The binder covered a largely helical surface of a VHS domain-containing protein from Pancrustacea, made up of two helices, the loop between them and the end of the chain. All structures and outcomes described here came from computational prediction, and none was measured in a laboratory.

Target sequence: MEQATDASLASENWALNMEICDMINESSDGARDAMKAIRKRLAQNAGKNYTVIMYTLTVLETCVKNCGKAFHVLVANKEFIQELVKLIGPKNDPPPIVQEKVLSLIQIWADAF

Starting binder sequence: DEEFERLEKRIDYYLRKAEDPKELFWLKALKRVLNILYQIVVKTGKEEVEEDAIDIMEYFLDEAREYMREQRKRRRKKKKKGKGKGKKKHQ

The predicted pose of the binder on its target:
Amino acid sequence: MEQATDASLASENWALNMEICDMINESSDGARDAMKAIRKRLAQNAGKNYTVIMYTLTVLETCVKNCGKAFHVLVANKEFIQELVKLIGPKNDPPPIVQEKVLSLIQIWADAF
Amino acid sequence: DEEFERLEKRIDYYLRKAEDPKELFWLKALKRVLNILYQIVVKTGKEEVEEDAIDIMEYFLDEAREYMREQRKRRRKKKKKGKGKGKKKHQ
Repeated sequence: MEQATDASLASENWALNMEICDMINESSDGARDAMKAIRKRLAQNAGKNYTVIMYTLTVLETCVKNCGKAFHVLVANKEFIQELVKLIGPKNDPPPIVQEKVLSLIQIWADAF
Repeated sequence: DEEFERLEKRIDYYLRKAEDPKELFWLKALKRVLNILYQIVVKTGKEEVEEDAIDIMEYFLDEAREYMREQRKRRRKKKKKGKGKGKKKHQ
């Protein structure tokens, strides 16, 4: 049961990730909508399904590396950074791999400026 | 900035006080976040970015303090529980 649910979530996450990349490439409005989708996915799975969290963070990494300044402004948002830091906080008790992924993403953003 | 030095000293203080692997794990992550945010502040030079970075760190540090306080309460409870064990069965 839970394994089938995980496979379904992984497939759903792949579709969402592709949609996010397409949104960002289409326009600055698309970039804003993609950020909303990323934030929603992270919030829904925080403290729960870290497989989904890792996929979402991987897509975010890809988008940051491949997208323009409009998306970089959105990821450097105070509220979003706070959400990521909270995601790796003690109340969520994340696996080390999730913590490292979040930290590496923030470092990549610092380097891109 | 003097504020980032103050924040770093607070984190280092908590690192010296940490006795639990989870406390260390979280505090090391906090120190990494501080260093990264400082890099962003220096590169951008914007006061707004600096203020946002400080707010993020204060929030994160408050959560760390609450976590450490809660863990110390649990350790004190475990000590009292372990002390209460009797030894009359070996009689």

The binder's second helix ran from target P90 and D93 to target F113, while its third lay against target K78 through V85. Each round edited the template, meaning the best design so far.

In round 1, the binder with R32M/V33L/K43I was predicted to underperform the template. Binder R32 had formed a salt bridge with target E100, V33 had touched target V85, and K43 had hydrogen-bonded to the target's A110 backbone. Methionine and isoleucine side chains cannot make those polar bonds, but the variant had no reliable pose to confirm a cause.

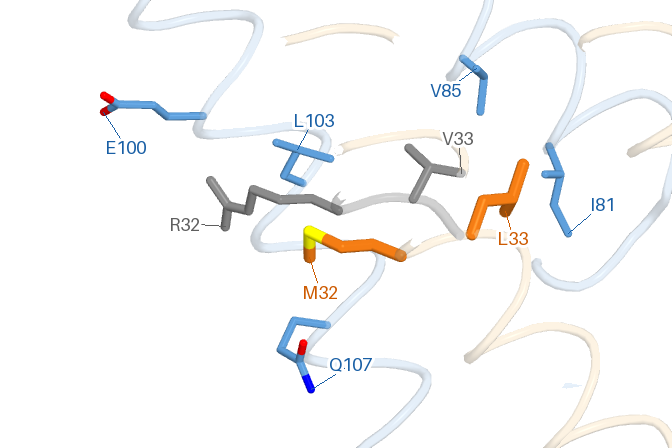
R32M and V33L near target V85, E100 and L103, with old side chains gray, new ones orange and target residues blue. Dashes in these pictures mark polar contacts in a single prediction; the text counts only contacts that most of the models share.

In round 2, K43P/I56S/E63Q caused predicted recognition of the target to deteriorate sharply. Binder I56 had rested against target K78, I81 and Q82, whereas E63 only grazed target K86. Serine offers little nonpolar surface and proline disrupts helices, so either could have contributed, although the complex was too uncertain to tell.

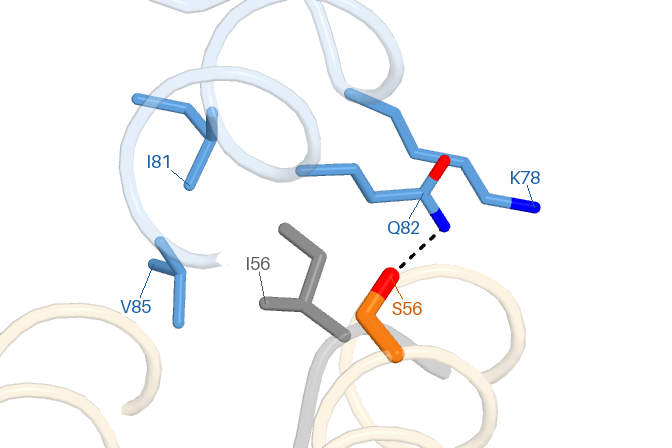
I56S beside target K78, I81, Q82 and V85.

After W26R in round 3, the binder was predicted to bind more loosely. The tryptophan had covered target G89 and P90. Arginine kept P90, hydrogen-bonded to its backbone and paired with target D93, but lost G89. The new polar bonds apparently did not compensate for removing a ring from this loop.

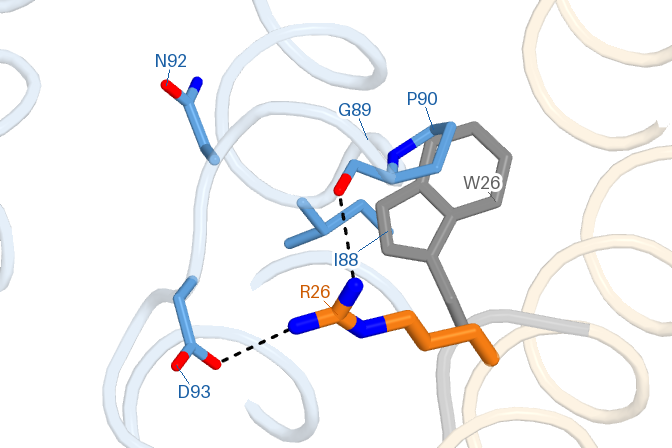
W26R beside target G89, P90 and D93.

In round 4, F25D/I40Y/K43L pushed predicted binding downward. Binder F25 had lain against target P96 and Q99, and I40 against target A110 and F113. The edits introduced an acid near target D93, enlarged a packed side chain and removed K43's bonding group. Without a dependable pose, these possible costs remained unresolved.

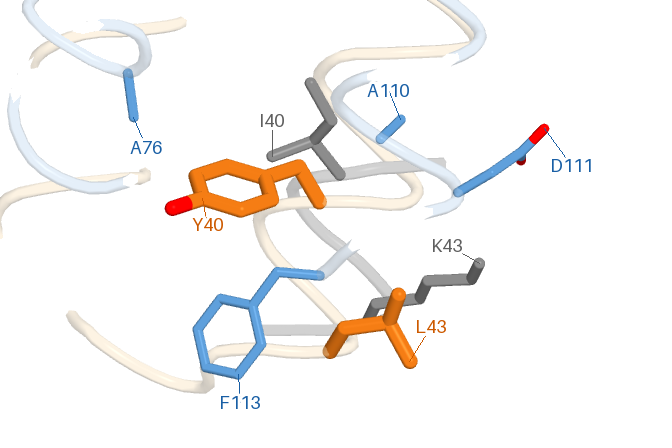
I40Y and K43L near target A110, D111 and F113.

In round 5, the binder with W26F was predicted to outbind the template. Phenylalanine retained target G89 and P90 and also reached I88, suggesting that the smaller ring fitted more closely where the target helix turned into the loop. W26F was carried forward.

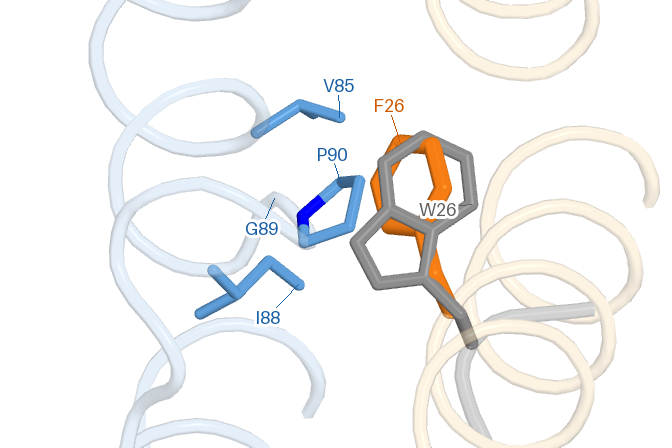
W26F beside target V85, I88, G89 and P90.

With I56T in round 6, modelled recognition deteriorated. Threonine hydrogen-bonded to target Q82 but gave up the isoleucine's packing on target K78 and I81. Although binder D52 gained a salt bridge to target K78, nonpolar coverage seemed to matter more here.

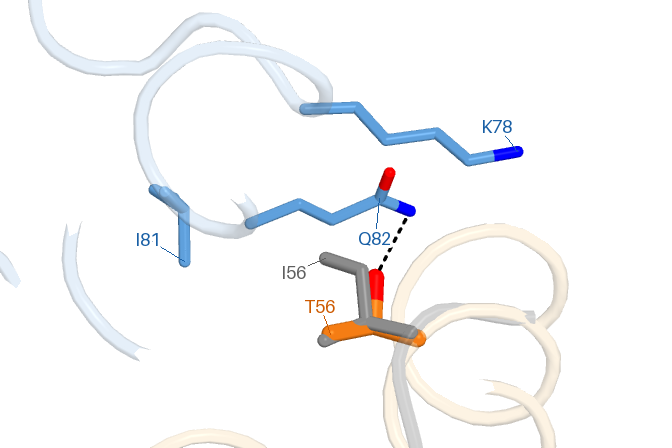
I56T beside target K78, I81 and Q82.

After F26N in round 7, the binder was expected to bind far more loosely, and it could not be placed with confidence. The small, polar asparagine presumably could not replace the ring that had covered target I88, G89 and P90.

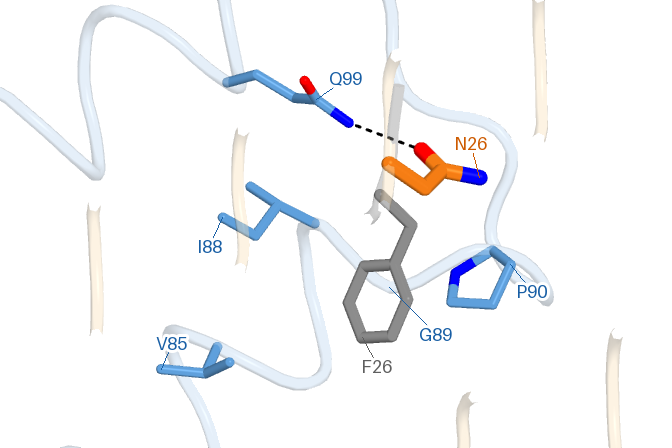
F26N near target I88, G89 and P90.

In round 8, F25R/I40L pushed predicted binding upward. Binder position 25 traded its contacts with target P96 and Q99 for a salt bridge to target D93, which binder K22 relinquished. L40 kept target A110 and F113 and added W109, consistent with leucine suiting this aromatic patch. Neither edit was tested alone, and both entered the template.

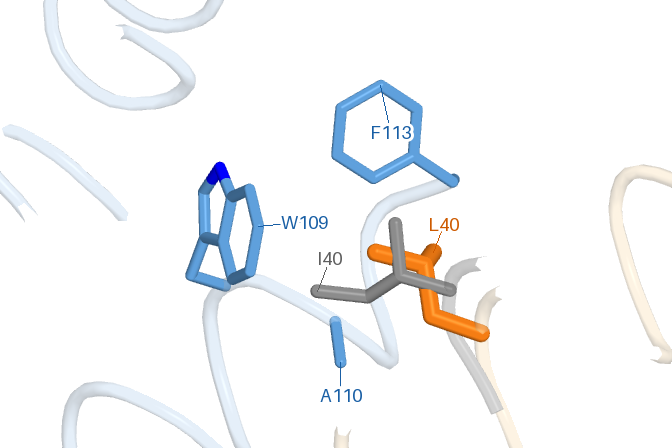
I40L beside target W109, A110 and F113.

In round 9, the binder with D12N/Q91N was predicted to match the template, which was retained. Neither binder position, one in the first helix and one at the tail's end, made lasting target contact before or after.

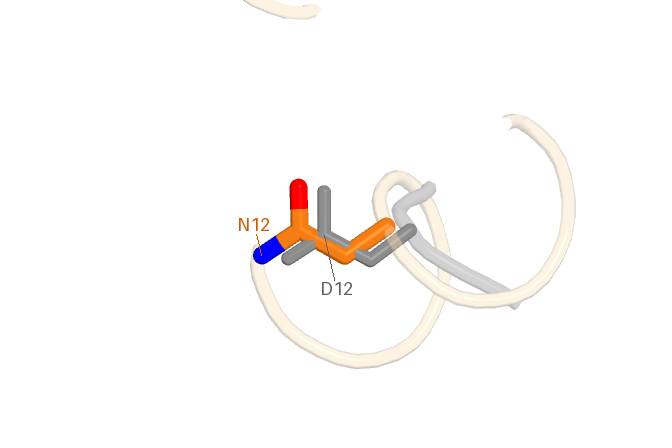
D12N, with no target residue close enough to be drawn.

With F26M/A29M in round 10, predicted recognition deteriorated greatly. Binder F26 had spanned target V85, I88, G89 and P90, but M26 held only P90. At binder position 29, methionine kept target L103 and exchanged Q99 for I88. Loss of the ring and crowding by the larger M29 were both plausible causes.

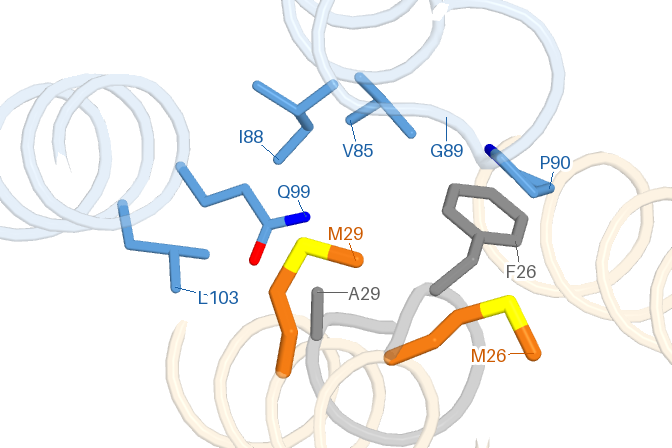
F26M and A29M near target I88, P90, Q99 and L103.

After F26L/Y59V in round 11, the binder was predicted to bind more loosely. L26 retained target G89 and P90 but missed V85 and I88, suggesting that hydrophobicity could not substitute for the ring's shape. Binder position 59 also lost a marginal contact with target K86, and R25 ceded target D93 to K22, so the cost could not be assigned to one edit.

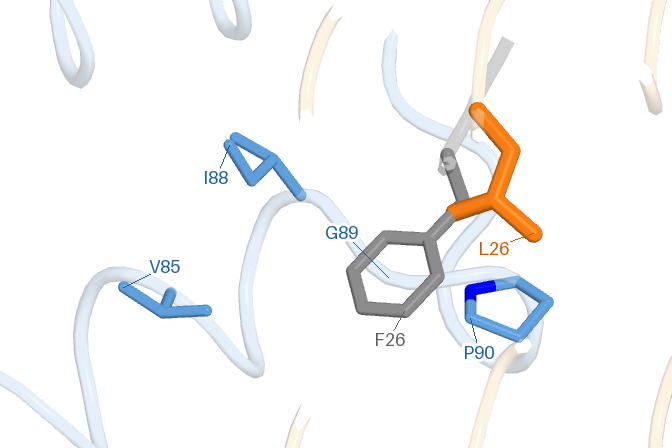
F26L beside target V85, I88, G89 and P90.

In round 12, R25H/V33I left predicted binding about level, and the template stood. Binder H25 lost the salt bridge to target D93 and merely brushed target Q99, while I33 extended from target V85 to L103 and I106. The extra packing may have offset the lost charge pair, or both may have mattered little.

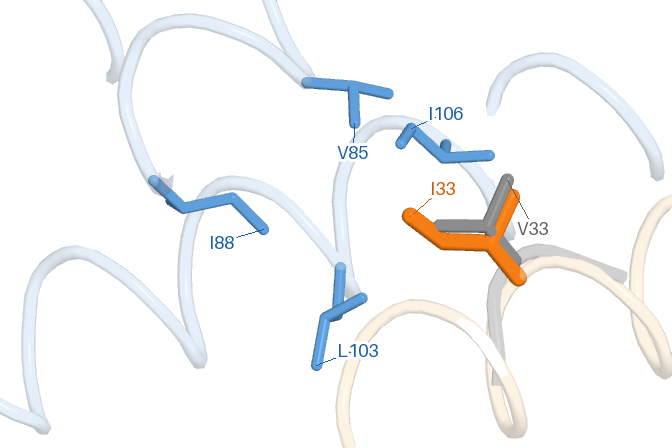
V33I beside target V85, L103 and I106.

In round 13, the binder with A29S/I56V/E63D was predicted to underperform the template. S29 hydrogen-bonded to target Q99, the shorter V56 lost target I81, and D63 no longer reached target K86. The result agreed with round 6, where I81 was also lost, although the edits were not separated.

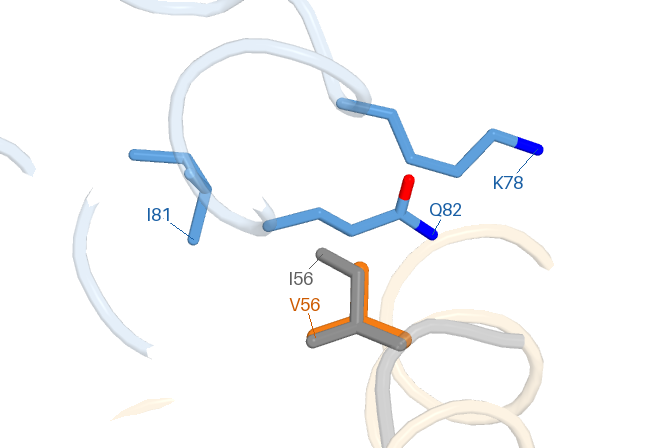
I56V beside target K78, I81 and Q82.

With K22I/F26S/I36V in round 14, modelled recognition deteriorated steeply. Binder I22 touched target P90 as well as D93, and V36 kept target I106 and Q107. S26, however, held only target P90, and binder L40 lost target W109. Given round 7, removal of the ring was the likeliest cause.

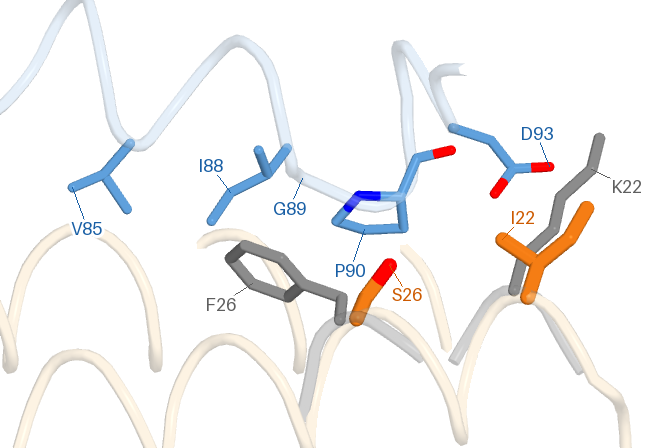
F26S and K22I near target I88, G89, P90 and D93.

After K87R in round 15, the binder was expected to bind about as before, and the edit was not kept. This tail position stayed positively charged and had no persistent target contact with either side chain.

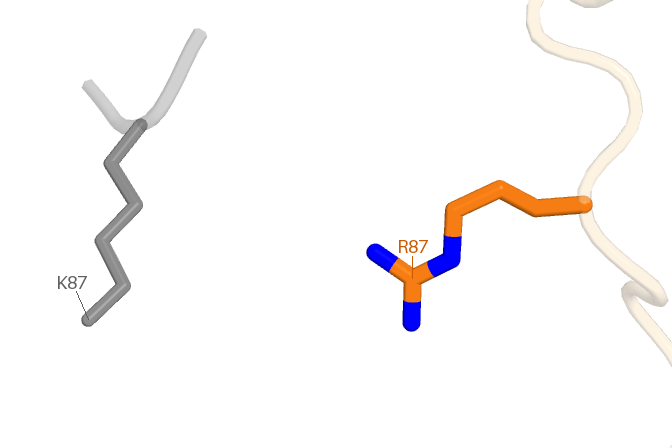
K87R, with the old binder laid onto the new pose and no target residue close enough to be drawn.

In round 16, V49I/E51R/Y67E pushed predicted binding upward. In the binder's third helix, I49 reached target F113, which valine had not, while position 51 remained clear of the target and E67 gave up the tyrosine's contacts with target P90 and K91. Binder L37 also gained target W109, and Y59 hydrogen-bonded to target K86. The added packing may have outweighed the loss, but no edit was isolated, and all three were kept.

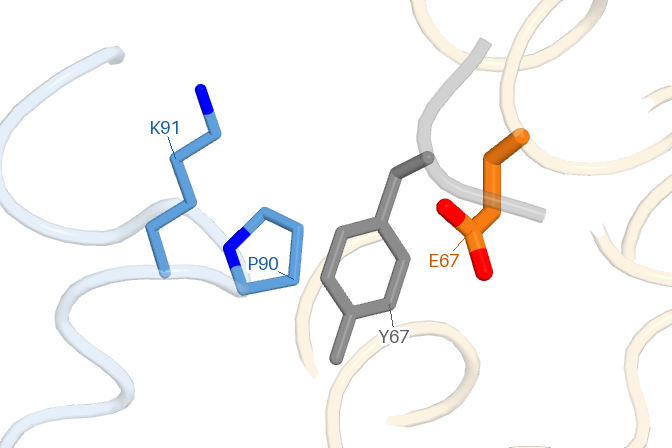
Y67E near target P90 and K91.

The best design overall carried F25R/W26F/I40L/V49I/E51R/Y67E. It had a confidently modelled interface and was predicted to bind far better than the starting binder.

Final binder sequence: DEEFERLEKRIDYYLRKAEDPKELRFLKALKRVLNILYQLVVKTGKEEIERDAIDIMEYFLDEAREEMREQRKRRRKKKKKGKGKGKKKHQ

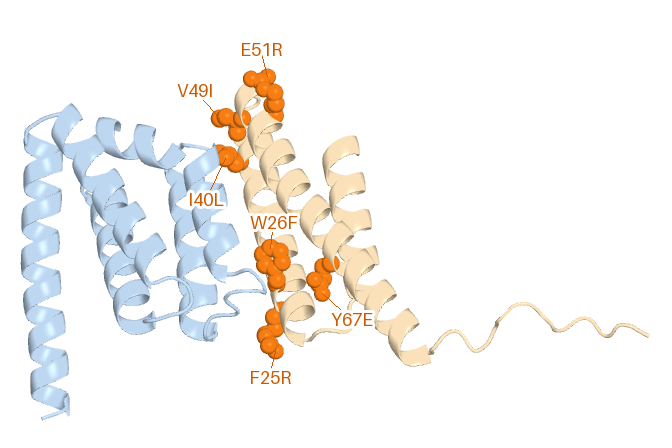
The final complex, with the target pale blue, the binder pale orange and side chains that differ from the start as orange spheres.

The predictions most clearly favored phenylalanine at binder position 26, against target V85 and I88 through P90, and isoleucine at 56, against target K78, I81 and Q82. The best design also placed aliphatic L37, L40 and I49 around target W109 and F113, with A29, V33, I36 and F60 lining the middle of the interface. Its polar links joined binder R25, R32, D55 and Y59 to target D93, E100, K78 and K86, respectively, and binder K43 to the target backbone, although their individual value was untested.

The predictions disfavored polar replacements at binder positions 26 and 56, even when these formed new hydrogen bonds. Combinations that put an aliphatic residue at 26, shortened 56, or replaced A29 or K43 also fared worse, while conservative edits away from the interface made no appreciable difference.